# Nanobody substitutions against a YcgL domain-containing protein

The target, a YcgL domain-containing protein from Marinobacter guineae: MTHHFAVCTNNEGFEASLEPRKLYQVVEDEAAASHGMMRIIDESGEDYLYPAQLFTRLELPETLEKQLSDVA

The starting nanobody: QVQLQESGGGLVQAGGSLRLSCAASGTTSGIDSMGWYRQAPGKEREFVAAIFRNGGTYYADSVKGRFTISRDNAKNTVYLQMNSLKPEDTAVYYCAVLVWDSSRSGYDDYWGQGTQVTVSS

In silico complex, binder last:
């Protein structure tokens, strides 16, 4: 299973760029992960670093993950 | 390459304050996040605080309300103001940065040497 999406569960300190309960695409990045951060494609369409604690990674059925990836 | 120079550590009594500094030099245009981590003897290194390119800040629960991270963009320097220090805050504190590498569309990380903070009861 891949975890290409995460839900924002907390936007404290990042209210201008993240909305709670919203789904965001994750770009895997080893250095970011080792620092407790996630690369997130936000509302601008660009990826940015965020604290990983603001999100919960989603384990999605393969068909749904493909549908969400294709819409983007 | 980015080089990090930490300063400001030392010995302080519980309830006291310290201000840590970390100056970045070298190829600094790609620096995205700057942060602080700490490691006490016999424990794993843990996150303390970070400041992000968009100005957002994030703190570990154990330091929230007592520590404040900030940076001076003109000096490429990140600070950690540590107030109401407890003996449990005793650790080596490390500065770290994530730097964007456009050639591989990913981040590289760089770490400082560490500075000792000792809080006596």
């Amino acid at each position: 299973m891949t975890h290409h999406f995460a839900v924002c569960t907390n936007n404290e300190g990042f209210e201008a760029s993240l909305e709670p309960r919203k789904l965001y695409q994750v770009v895997e990045d080893e250095a970011a992960a080792s620092h407790g951060m996630m690369r997130i494609i936000d509302e601008s369409g660009e990826d940015y670093l965020y604290p990983a604690q603001l999100f919960t990674r989603l384990e999605l059925p393969e068909t749904l993950e493909k549908q969400l990836s294709d819409v983007a | 390459q980015v080089q990090l120079q930490e300063s400001g550590g030392g010995l302080v009594q519980a309830g006291g304050s310290l201000r840590l500094s970390c100056a970045a030099s070298g190829t600094t245009s790609g620096i995205d996040s700057m942060g602080w981590y700490r490691q006490a003897p016999g424990k794993e290194r843990e996150f303390v605080a970070a400041i992000f390119r968009n100005g957002g800040t994030y703190y570990a629960d154990s330091v929230k309300g007592r520590f404040t991270i900030s940076r001076d963009n003109a000096k490429n320097t990140v600070y950690l103001q540590m107030n109401s220090l407890k003996p449990e805050d005793t650790a080596v504190y490390y500065c770290a940065v994530l730097v964007w590498d456009s050639s591989r569309s990913g981040y590289d990380d760089y770490w400082g040497q560490g500075t000792q903070v000792t809080v006596s009861s």

The site centres on the target's strand residues M37, R39 and Y48 to P51, flanked by loop residues F14 and D29 and helical A31, A32 and H35. Numbering is sequential along each chain, with no antibody scheme. All structures and binding outcomes here are predictions, with no experiment behind them. Each mutant is compared with the baseline, the best design up to that point.

1. The predicted outcome of L98W, in CDR3, is a large loss of binding. The leucine sits among the target's A31, A32, H35, M37 and L49, whereas the tryptophan mutant cannot be docked reliably. An indole is probably too bulky for this enclosed spot, and we keep the leucine.

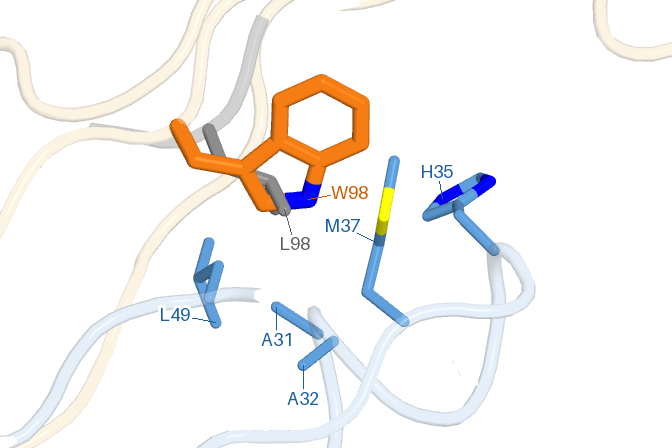
L98W beside target A31, A32, H35, M37 and L49, with the old side chain gray, the new one orange and target residues blue. Only one of the repeated predictions is pictured each time, with dashes for its possible hydrogen bonds; the text goes by what most predictions agree on, which may be fewer bonds.

2. If we introduce F52Y and R53Q in CDR2, we see tighter predicted binding. The tyrosine covers the same largely hydrophobic patch as the phenylalanine: target F14, M37, L49, Y50 and P51. The glutamine only grazes target Y48, where the arginine packed. These contacts do not explain the gain or assign it to either substitution. The pair becomes the baseline.

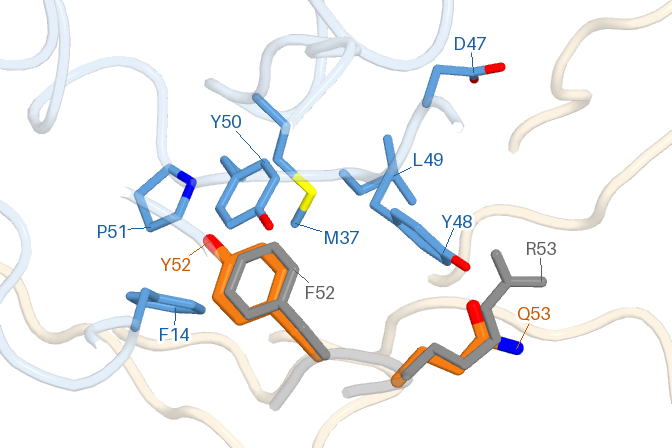
F52Y and R53Q with target F14, M37 and Y48 to P51.

3. S33I, in CDR1, is predicted to reduce affinity. Both side chains touch target M37, but the nanobody shifts, and its framework Y37 loses packing and a backbone hydrogen bond to target H35. New CDR2 contacts apparently fail to compensate. I suspect the branched side chain needs more room than it has, so serine stays.

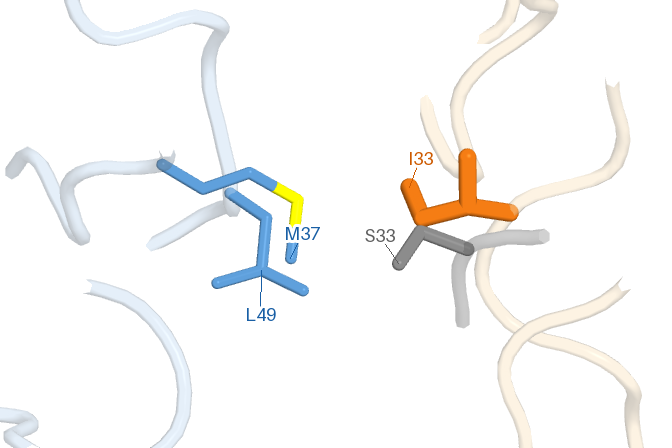
S33I with target M37 and L49.

4. With N54V, in CDR2, the modelled complex is likely tighter than the baseline. The asparagine packs only against target F14, while the valine also reaches Y48 and Y50. A small hydrophobic group plausibly suits these three aromatic rings better than an amide does. We carry V54 forward.

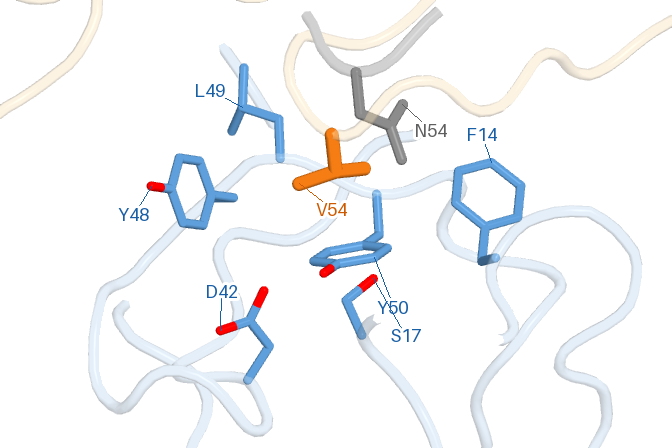
N54V with target F14, Y48 and Y50.

5. The computed outcome of Y58F in CDR2 with D109E in CDR3 is a large loss of binding. Locally little changes: the phenylalanine keeps target P51 and Q53 and adds L54, and the glutamate still hydrogen-bonds to target H35. The binder's Y37, however, loses both hydrogen bonds to that histidine, which may outweigh new polar contacts elsewhere. We cannot separate the substitutions, and keep neither.

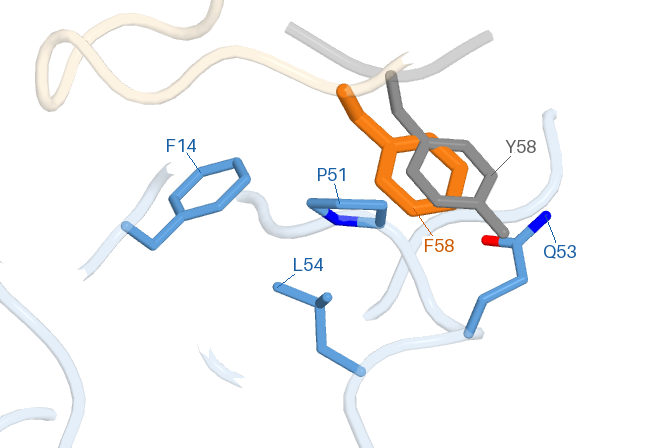
Y58F with target P51, Q53 and L54.

6. Introduce Y107V in CDR3, and predicted binding holds steady. The tyrosine lies against target D29, R39 and L49; the valine packs on A31 and A32 instead, preserving the backbone hydrogen bond to D29. Target R39 loses its hydrogen bond to the binder's S105 backbone but gains a salt bridge with the binder's D32. The trade looks even, and the baseline stands.

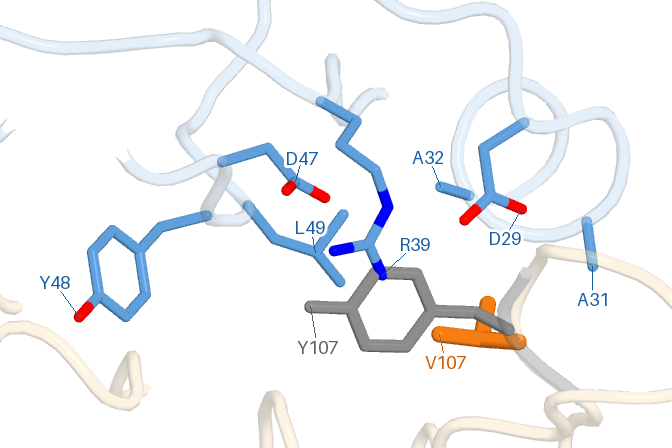
Y107V with target D29, A31, A32, R39 and L49.

7. Y107I with D109I is predicted to reduce affinity sharply. I107 reaches target A31 and A32 but lacks the backbone hydrogen bond to D29. I109 touches target H35 without the aspartate's hydrogen bond, and the binder's Y37 also loses contacts there. Removing polar anchors at both ends of this helical stretch is a plausible cause. Both are dropped.

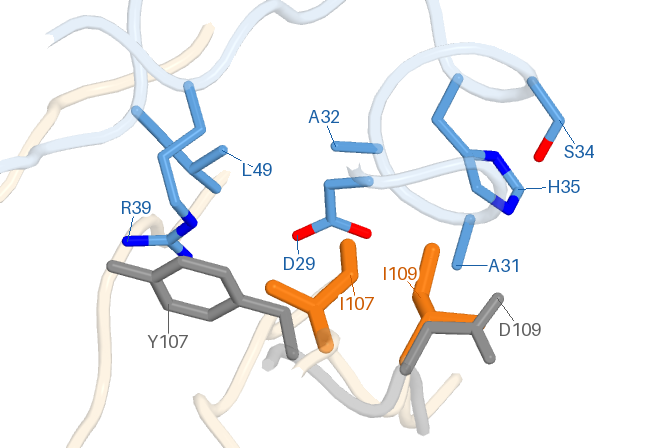
Y107I and D109I with target D29, A31, A32 and H35.

8. With S33W, Y52V and Y107L, the modelled complex is likely far looser. The tryptophan spreads from target M37 onto H35 and L49, and the leucine retains D29 and L49 but not R39. The valine keeps only F14 of the patch the tyrosine covered. Uncovering that surface may be costly, though crowding at position 33 could contribute. None is retained.

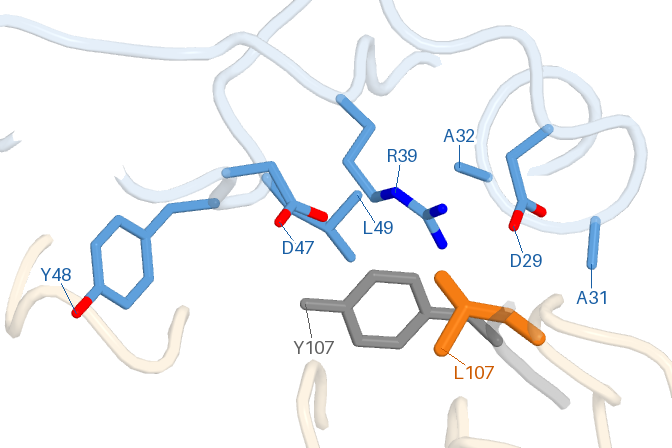
Y107L with target D29, R39 and L49.

9. The predicted outcome of Y52L with D109Q is a large loss of binding. The leucine covers most of the tyrosine's patch but misses target L49. The glutamine still hydrogen-bonds to target H35, although the binder's Y37 loses one of its bonds there. Losing either the ring or the charge could be responsible, and the baseline is unchanged.

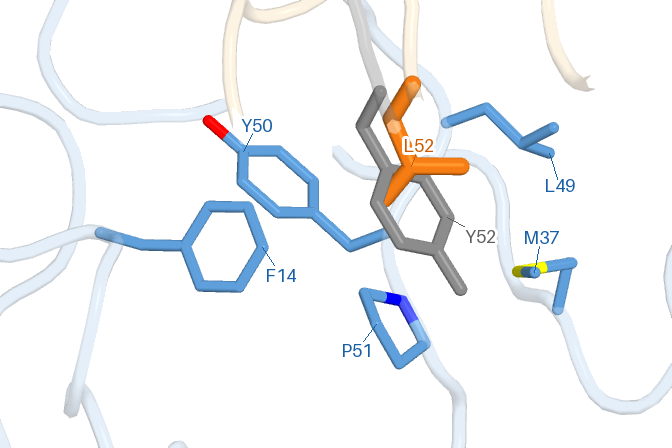
Y52L with target F14, M37, L49, Y50 and P51.

10. If we introduce D32T, T57S and D109Y, one in each CDR, predicted binding is much looser. In the baseline, the binder's D32 packs on target L49, its T57 brushes target F14, and its D109 hydrogen-bonds to target H35. The mutant has no dependable docked structure, so its contacts cannot tell us which change is at fault. We discard all three.

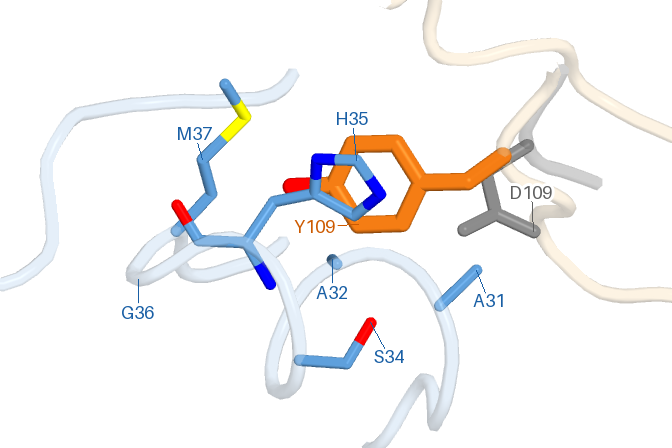
D109Y laid onto the baseline pose, with target A31, S34 and H35.

11. T28I, G106S and Y107V together are predicted to enhance affinity. Position 28, in CDR1, makes no lasting contact either way. In CDR3, S106 packs against target D29, which the glycine hardly reached. V107 keeps the backbone bond to D29 and packs on target A31, A32 and L49, while the binder's D32 pairs with target R39. Y107V alone was neutral, so the gain seems to need at least one companion, perhaps the serine. All three enter the baseline.

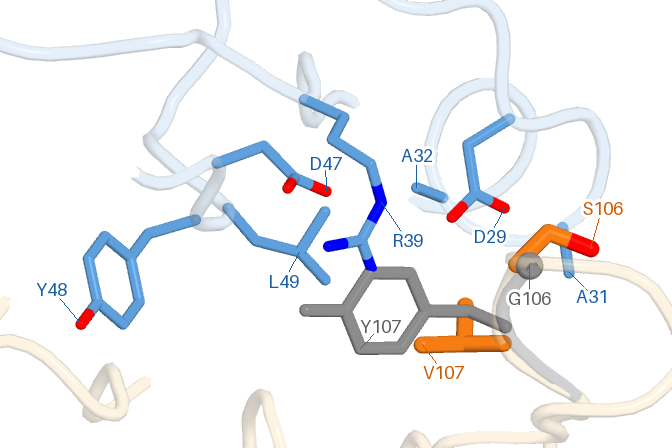
Y107V and G106S with target D29, A31, A32, R39 and L49.

12. With A50Q, Y52K and S106Y, the complex is predicted to be far looser, and no convincing binding mode emerges. The binder's A50 only skims target M37 and its S106 rests on target D29, so larger residues may not fit. Lysine would also put a charge on the hydrophobic patch beneath the binder's Y52. Any of these could matter, and none is kept.

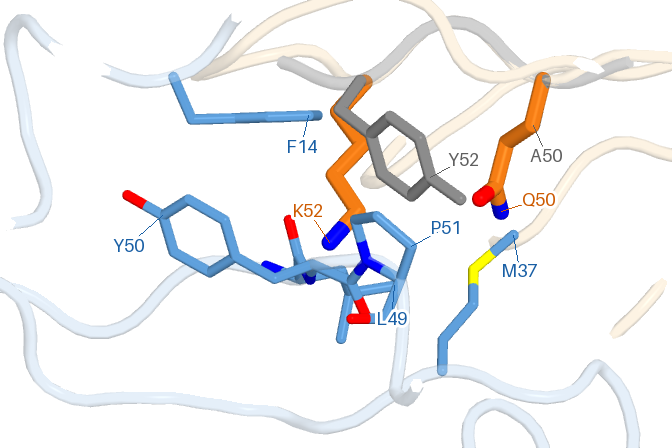
Y52K and A50Q laid onto the baseline pose, with target F14, M37, L49, Y50 and P51.

13. The computed outcome of D32E, S33D and Y58D is a loss of binding. E32 makes no stable contact, giving up both the salt bridge to target R39 and packing on L49. D33 touches target L49 instead of M37, and D58 keeps target P51 while trading packing on Q53 for a hydrogen bond. The broken salt bridge and added charge near hydrophobic residues are both suspects. We keep the baseline.

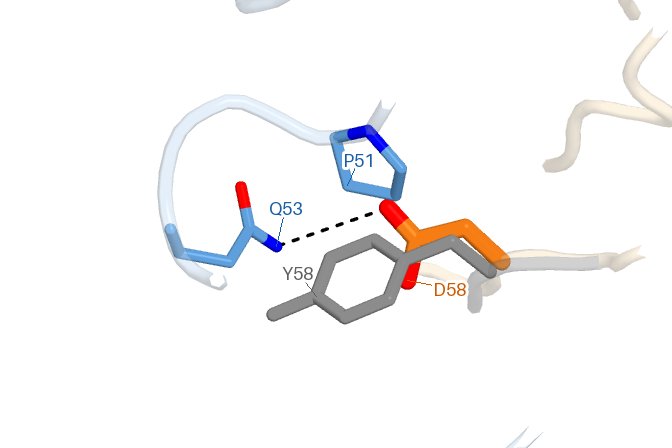
Y58D with target P51 and Q53.

14. Introduce D32T alone, and predicted binding is much looser. The threonine still packs on target L49 but cannot form the salt bridge to R39, and the binder's Y37 and S106 lose packing too. Together with the glutamate's failure to pair, this suggests that both the charge and the length of aspartate matter. It stays.

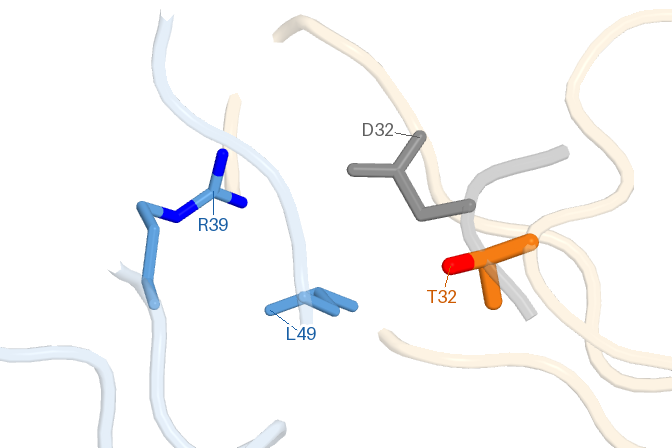
D32T with target R39 and L49.

15. Y52R with V54S is predicted to reduce affinity greatly, leaving no trustworthy pose. The original pair covers target F14, M37 and Y48 to P51. A charged and a small polar side chain are probably poor partners for this aromatic-rich surface, though their effects are not separated. Neither goes forward.

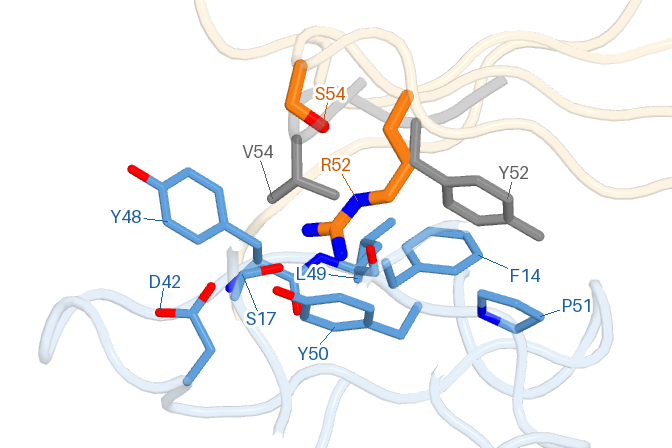
Y52R and V54S laid onto the baseline pose, with target F14 and Y48 to P51.

16. With Y52F, A96K and L98V, the modelled complex is likely far looser, and its docking is uncertain. Phenylalanine covered the same patch as tyrosine in the starting design, so I suspect the CDR3 changes more. Lysine brings length and charge to a position that just reaches target H35, and valine may be too short to replace the leucine against target H35, M37 and L49. The baseline stands.

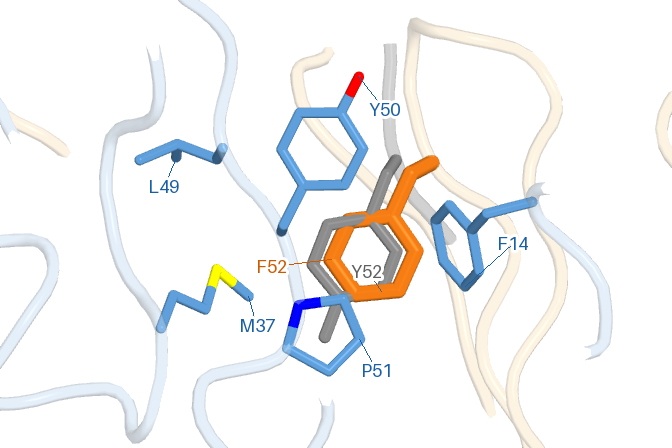
Y52F with target F14, M37, L49, Y50 and P51.

The best design is mutant 11, carrying T28I, F52Y, R53Q, N54V, G106S and Y107V. It has a confidently modelled interface and is predicted to bind far better than the start.

Its sequence: QVQLQESGGGLVQAGGSLRLSCAASGTISGIDSMGWYRQAPGKEREFVAAIYQVGGTYYADSVKGRFTISRDNAKNTVYLQMNSLKPEDTAVYYCAVLVWDSSRSSVDDYWGQGTQVTVSS

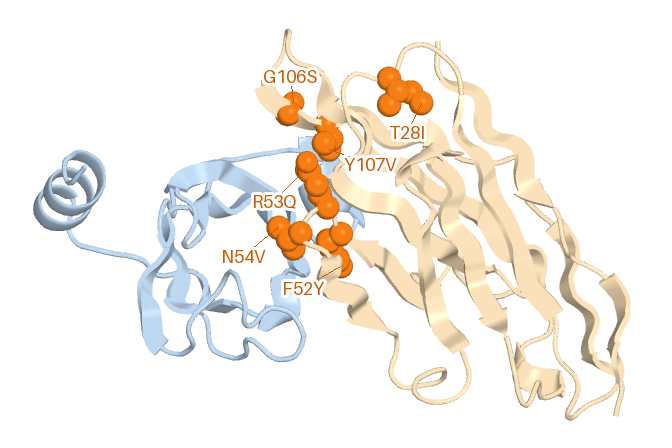
The whole final complex, with the target pale blue, the binder pale orange and side chains that differ from the start as orange spheres.

For this target, the predictions favor an aromatic ring at binder position 52 and a small hydrophobic residue at 54, together covering target F14, M37 and Y48 to P51. They favor leucine at 98 and serine at 33, both against target M37. Around this core, they favor aspartate at 32 for target R39, and the binder's Y37 and D109 hydrogen-bonding to target H35. Position 107 accepts tyrosine or valine, both keeping the backbone bond to target D29, and the best design pairs valine with serine at 106.

The clearest things to avoid, each predicted to weaken binding on its own, are tryptophan at 98, isoleucine at 33 and threonine at 32. Non-aromatic residues at 52 and any replacement of Y58 or D109 also fared poorly, but only in combination with other substitutions, so those warnings are less certain.